# Fitting a minibinder to a VWA domain

The target is a VWA domain-containing protein from Megasphaera elsdenii, and the sequence here may be just one domain of it. The binder is a minibinder of 70 residues.

Target sequence: MMKENNIKIIFDLSGSMNELGRRAVLRTYFAAIHKQYPDIQFWGWNKTVFPVLKVKDIVARDIVSGEALVKFLGQGKNGGVFLLVSDGIWEKGIAEDIFTAARKKILSVQIGAYAKNLMLSEAAGNSKKVWEIEDLSMLLHHLLNGMEVDCD

Starting binder: QSLSVIIRLDGKPKEATDEELKKLVEIAKEAAKKVGIDDVDADAVEVEENVYAVILKKPEFFYIFIFNFD

A model of the two together, with the target as the first chain:
Amino acid sequence: MMKENNIKIIFDLSGSMNELGRRAVLRTYFAAIHKQYPDIQFWGWNKTVFPVLKVKDIVARDIVSGEALVKFLGQGKNGGVFLLVSDGIWEKGIAEDIFTAARKKILSVQIGAYAKNLMLSEAAGNSKKVWEIEDLSMLLHHLLNGMEVDCD
Amino acid sequence: QSLSVIIRLDGKPKEATDEELKKLVEIAKEAAKKVGIDDVDADAVEVEENVYAVILKKPEFFYIFIFNFD
Repeated sequence: MMKENNIKIIFDLSGSMNELGRRAVLRTYFAAIHKQYPDIQFWGWNKTVFPVLKVKDIVARDIVSGEALVKFLGQGKNGGVFLLVSDGIWEKGIAEDIFTAARKKILSVQIGAYAKNLMLSEAAGNSKKVWEIEDLSMLLHHLLNGMEVDCD
Repeated sequence: QSLSVIIRLDGKPKEATDEELKKLVEIAKEAAKKVGIDDVDADAVEVEENVYAVILKKPEFFYIFIFNFD
């Protein structure tokens, strides 16, 4: 498999992401990954899509806008992988809009103890694969080294 | 697959000193050692008021401990 050097991590920063320690977990993974891989871009997503450059930029409020994310996904150059990190609590239709608009690979990463997350699964497209947040470091390692990302 | 451990502690310094952060790192390292994880690089970071993460790092895996002092 080819190495992936164009990785963008998108944190859902809507209001539900303040619950059950989710924001602290996002800040933890940001701090760990950003220090280790300074070239990986982090983005926050609620009503808009905005850069995350430091821990304090990770602030959860509002609801997510599918239109804003679709617009963001439509920008930029060929190739690359988006890691979408979320609890998957979205309005109907957003997952389909993301999948339909995505010209790039989207990997869904779940925060929260949901037995099944249909929104994140649909956003992942044909694979329907939803990773757990605890797998994020291994997933990044595999992507950066050209290793298989479906490890079952 | 990856190993992640989240520990919440009821211990109530409102803001941790450098010495308290060193204690959190040692707690995390001791826990990791019990499951055979040794020779890790470690840092501690405040991720919210009175919430600290200790990150134990290997090339392929991060082991993260969350300490909540509220």

The site is mostly helical, made up chiefly of the target's stretch from Arg23 to Gln36 and a patch around Ser137, Met138 and His141. The binder lays its strands across this surface. Every structure and binding outcome below comes from computation, and none has been measured. Each candidate is made from the current lead, the best design so far, and compared with it.

## The two ends of the site

What happens with L9M in a binder loop and K57W in its second strand?

Result: The candidate is a better predicted binder and becomes the current lead. Binder Lys57 only grazes target Gln36, whereas Trp57 lies against Ala32, Lys35 and Gln36 and hydrogen-bonds to the backbone of Ala32. A broad ring can cover both a small alanine and the carbon stems of polar neighbours. Position 9 has no lasting contact either way, so tryptophan is the likelier cause, though the swaps arrive together.

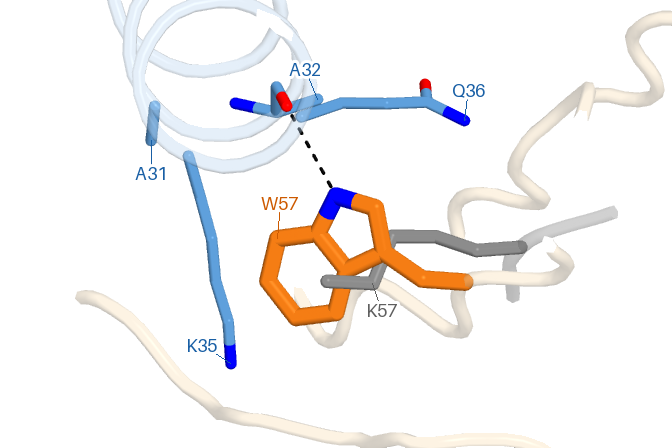
K57W beside target Ala31, Ala32, Lys35 and Gln36, with the old side chain gray, the new one orange and target residues blue. The close-ups each come from a single predicted structure, whose polar contacts are dashed; only those that persist from model to model count as bonds in the text.

How do E48D in the first strand and E60P in a loop fare together?

Result: Computed binding goes up, and both swaps are carried forward. The shorter Asp48 keeps a salt bridge to target Arg23 but gives up Arg27 and Ala24. Pro60 rests on target His141, as the glutamate does, and its backbone hydrogen-bonds to Gln36, replacing bonds from binder residues 58 and 59. Proline may steady the loop, but neither swap can be credited alone.

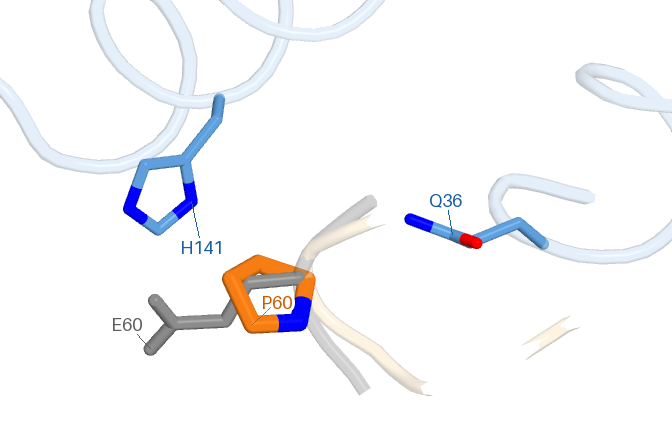
E60P with target Gln36 and His141.

## The strands along the Arg23–Gln36 helix

What does E46Q do in the first strand?

Result: Predicted binding stays about level, and the current lead stands. Binder Glu46 only brushes target Val55, and Gln46 makes no persistent contact. The charge at this peripheral position seems to matter little.

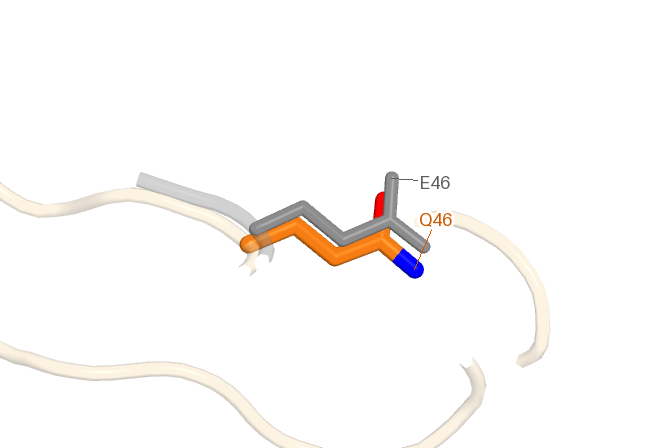
E46Q, with no target residue close enough to be drawn.

What about V51L in the second strand?

Result: This is a better predicted binder, and it takes over as the current lead. Valine and leucine both just skim target Ala24, so the contacts do not explain the gain.

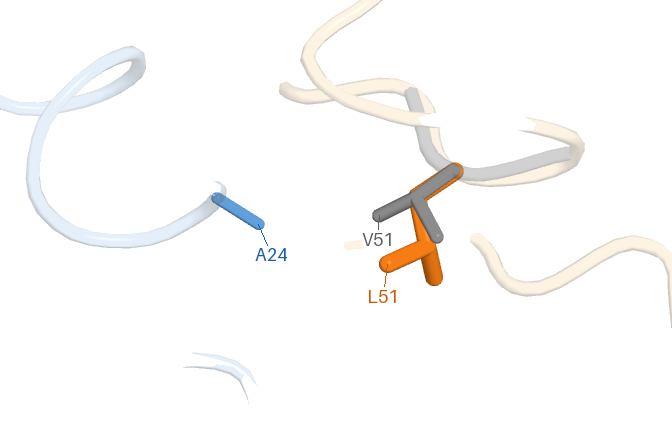
V51L near target Ala24.

How does the binder respond to V47T and I64T, in its first and third strands?

Result: Computed binding drops sharply, and the pair is discarded. Thr47 retains target Ala24 and Arg27 but loses Thr28, while Thr64 retains Thr28 but loses Tyr29. Threonine keeps the branched shape but introduces a hydroxyl, which probably suits these nonpolar contacts badly. New hydrogen bonds elsewhere, to target Tyr29 and Tyr37, do not compensate. Each swap's share is unknown.

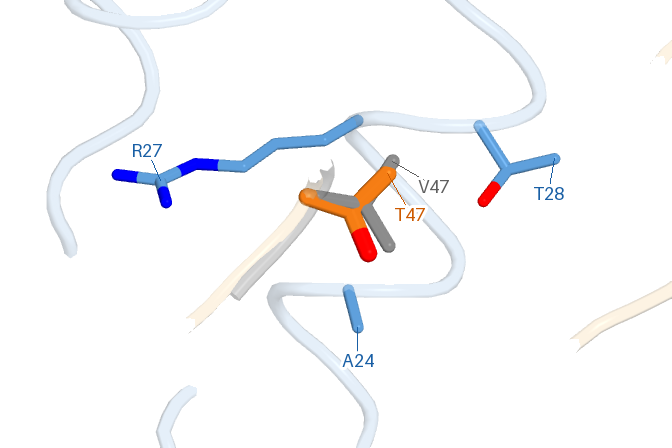
V47T with target Ala24, Arg27 and Thr28.

## Around Ala32, Gln36 and His141

What follows from P60L in the binder's loop?

Result: The candidate is a far poorer predicted binder, so proline stays. Pro60 touches target His141 and bonds to Gln36 through its backbone, but with leucine the binder cannot be placed reliably. A nonpolar side chain alone is evidently insufficient, and proline's compact, constraining ring may be what counts.

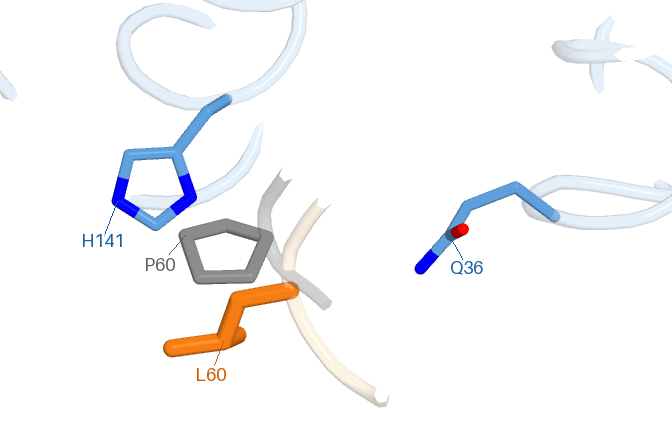
P60L with target Gln36 and His141.

What do E46L and W57E do, in the first and second strands?

Result: Predicted binding falls a long way, and neither swap is kept. Leu46 remains at the fringe of target Val55. Glu57 reaches only Lys35, giving up the tryptophan's hold on Ala32 and Gln36. Losing the ring is the likelier cause, and placing an acid beside that lysine does not rescue the candidate.

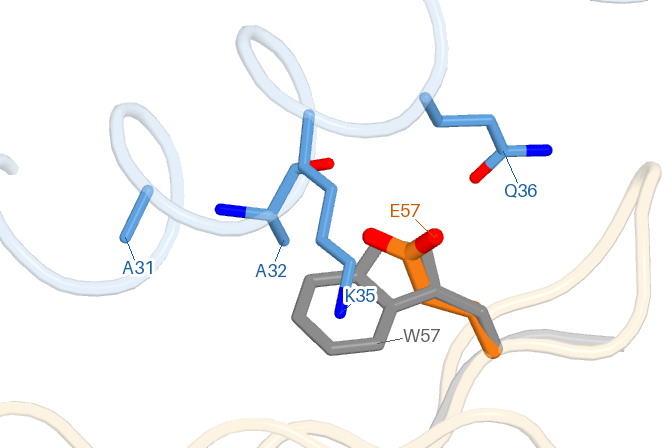
W57E with target Ala31, Ala32, Lys35 and Gln36.

How do S2R in the binder's helix, D48N in its first strand and F62L in its third combine?

Result: They make a much poorer predicted binder, leaving the current lead in place. Arg2 loses the serine's faint touch on target Glu134. Asn48 reduces the Arg23 salt bridge to a neutral hydrogen bond. Binder Phe62 sits among target Tyr29, Ala32, Ile33 and Ser137, and the smaller leucine misses Ile33. The hydrogen bonds from binder Trp57 and Pro60 also vanish, so the blame cannot be pinned on one swap.

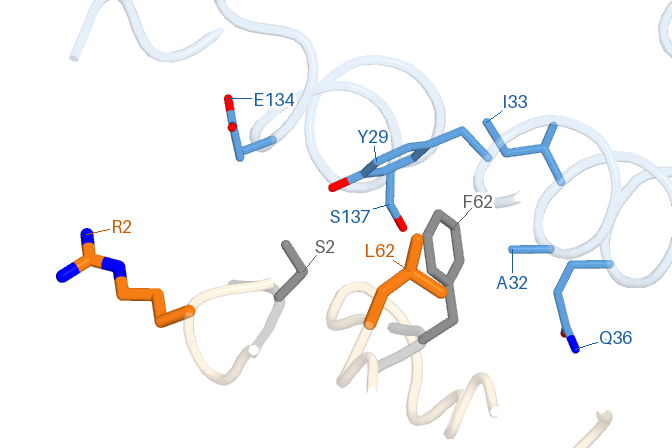
F62L and S2R with target Tyr29, Ala32, Ile33, Gln36, Glu134 and Ser137.

What does F62M do by itself?

Result: Computed binding goes down steeply, and phenylalanine is retained. Like leucine, Met62 reaches target Tyr29, Ala32 and Ser137 but not Ile33, and the bond from binder Pro60 to Gln36 is again lost. Added contacts with target Lys35 and Met138 do not make up for it. This hollow appears to need the breadth of an aromatic ring.

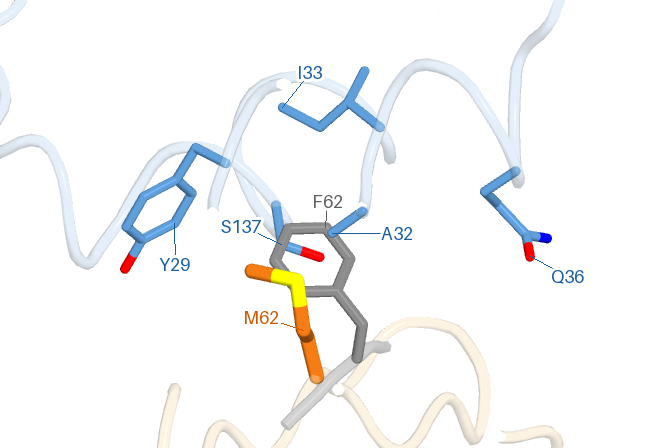
F62M with target Tyr29, Ala32, Ile33, Gln36 and Ser137.

And W57N alone, in the second strand?

Result: The candidate is a poorer predicted binder and is set aside. Asn57 hardly reaches target Gln36 and leaves Ala32 and Lys35, while binder Phe62 loses touch with Tyr29. This isolates the tryptophan's contribution, which probably comes from covering a surface that lysine, glutamate and asparagine do not span.

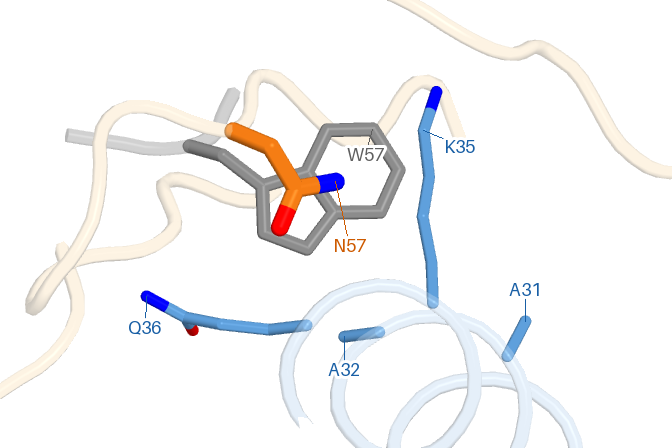
W57N with target Ala31, Ala32, Lys35 and Gln36.

What comes of A53K in the second strand, P59A in the loop and F62N in the third strand?

Result: Predicted binding is much weaker, and all three are dropped. No dependable arrangement of the complex emerges, so the explanation rests on the current lead. There, binder Ala53 lies against target Thr28, where lysine may not fit, and Pro59 only skims Gln36. Asparagine removes the Phe62 ring from its largely nonpolar hollow, which could be damaging enough alone.

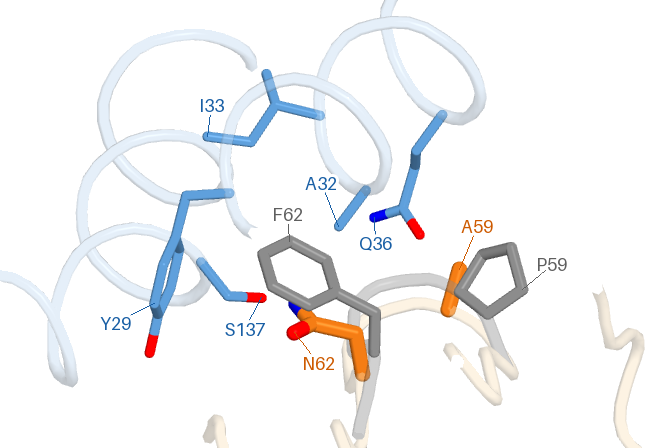
F62N and P59A, laid onto the earlier design's pose, with target Tyr29, Ala32, Ile33, Gln36 and Ser137.

How does the loop take P60H?

Result: This is a far poorer predicted binder, and the current lead holds. His60 loses the contact with target His141 and the backbone bond to Gln36, which it now merely grazes. As with leucine, the outcome suggests that proline's shaping of the loop matters more than side-chain bulk.

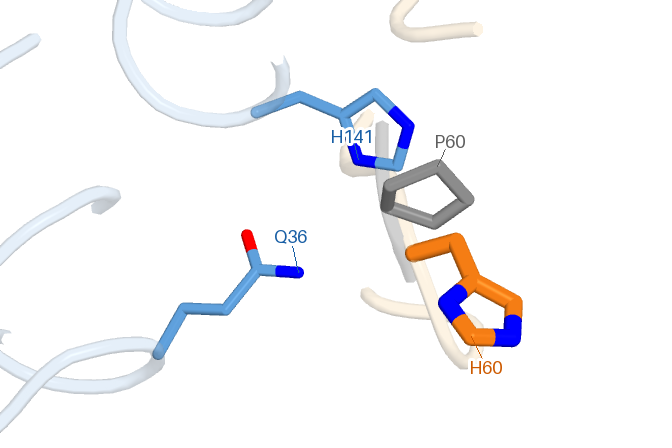
P60H with target Gln36 and His141.

What happens with D48E in the first strand and F62K in the third?

Result: Computed binding plunges, and the candidate is rejected. The model finds no trustworthy placement for it. Glu48 preserves the charge and pairs with target Arg23 in earlier designs, so suspicion falls on Lys62, which would put a charge where the ring meets target Tyr29, Ala32 and Ile33.

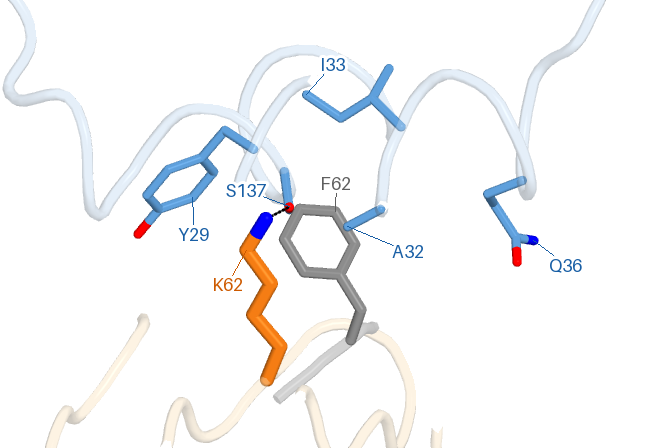
F62K with target Tyr29, Ala32, Ile33, Gln36 and Ser137.

## Around Arg23, Thr28 and the binder's edges

What is the effect of I64V in the third strand?

Result: Predicted binding goes down, so isoleucine stays. Valine, one carbon smaller, still meets target Thr28 but falls short of Tyr29. Threonine loses the same contact, which suggests that reach matters here.

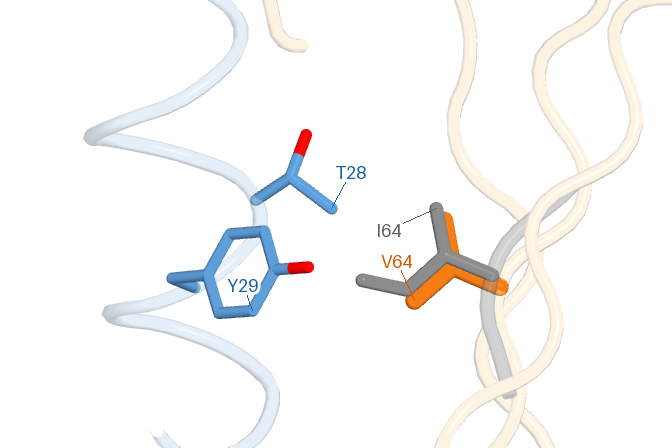
I64V with target Thr28 and Tyr29.

How do E46R and D48L fare in the first strand?

Result: The pair gives a much poorer predicted binder and is not kept. Its position on the target is uncertain. Leucine cannot replace the salt bridge from binder Asp48 to target Arg23, and Arg46 adds positive charge to a strand facing target arginines. Either change could contribute.

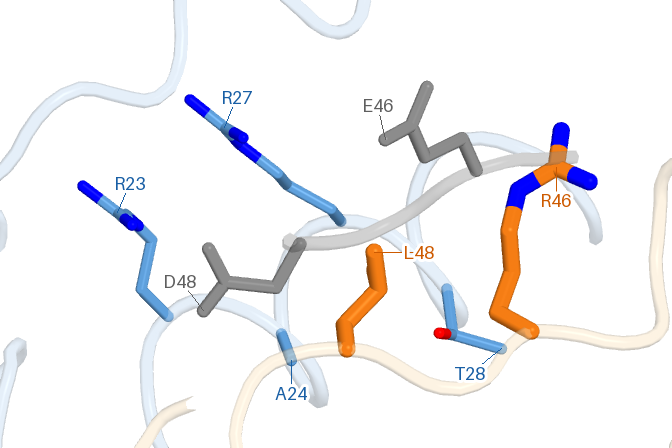
D48L and E46R with target Arg23, Ala24, Arg27 and Thr28.

What do V5E in the helix and L51E and A53G in the second strand do?

Result: Computed binding goes up, making this candidate the current lead. Position 5 stays clear of the target, Glu51 skims target Ala24 as leucine does, and Gly53 has less contact with Thr28 than alanine. Elsewhere, binder Ile55 gains Thr28, Phe61 gains Met138 and Asp43 forms a salt bridge with Lys35, although Trp57 loses its hydrogen bond. Glycine may let the strands settle differently, and the added acids may suit the positively charged helix, but no swap is tested alone.

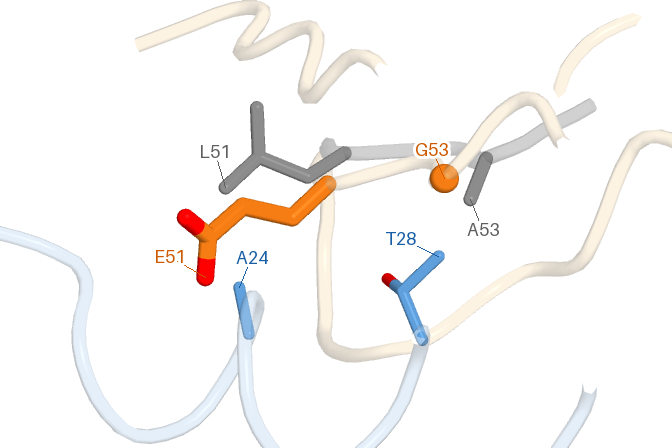
A53G and L51E with target Ala24 and Thr28.

What does K14L do in a binder loop?

Result: Predicted binding is essentially unchanged, and the swap is left out. Neither side chain engages the target, and a new contact between binder Val45 and target Ala31 brings no clear benefit.

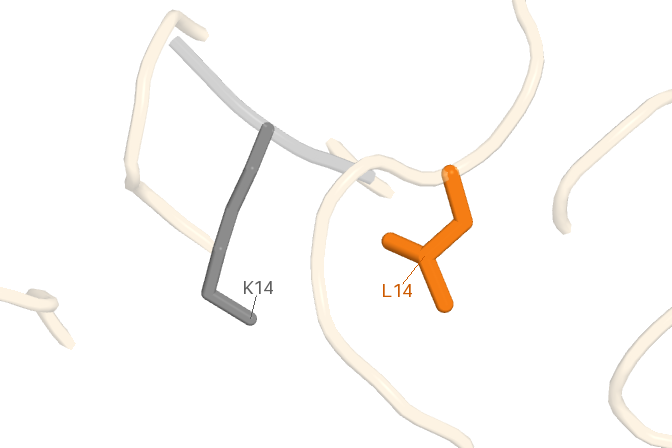
K14L, with the old binder laid onto the new pose and no target residue close enough to be drawn.

## The whole interface

The best design overall carries V5E, L9M, E48D, V51E, A53G, K57W and E60P. It is a far better predicted binder than the start, and its interface is modelled with confidence.

Final binder: QSLSEIIRMDGKPKEATDEELKKLVEIAKEAAKKVGIDDVDADAVEVDENEYGVILWKPPFFYIFIFNFD

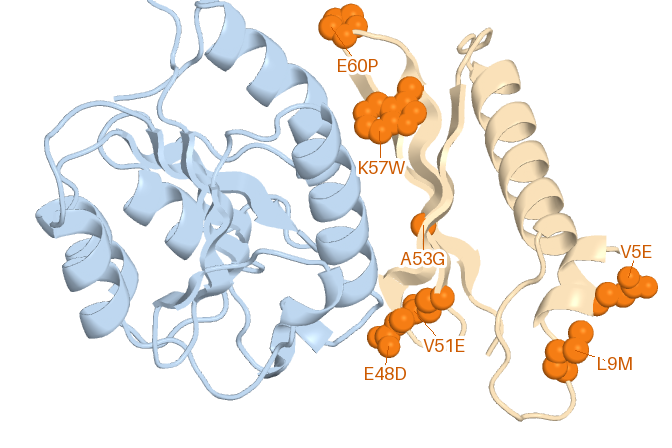
The final complex, with the target pale blue, the binder pale orange and side chains that differ from the start as orange spheres.

The predictions favor a nonpolar centre anchored by aromatic rings. Binder Phe62 fills the hollow formed by target Tyr29, Ala32, Ile33 and Ser137, and Trp57 covers Ala32, Lys35 and Gln36. Binder Ile64 supplies the reach to target Tyr29, while Val47, Ile55 and Ile66 line the same helix. In the loop, the predictions favor Pro60 beside target Gln36 and His141, with Phe61 against Met138 and His141.

At the rim, the favored design offers acids to the target's positive charges: Asp48 to Arg23 and Arg27, and Asp43 to Lys35. A small residue at binder position 53 and an acid at 48 are the safer choices, though the evidence comes from combined swaps. The predictions argue against giving up the rings at 57 and 62, replacing Pro60 with leucine or histidine, shortening Ile64, or making positions 47 and 64 polar together.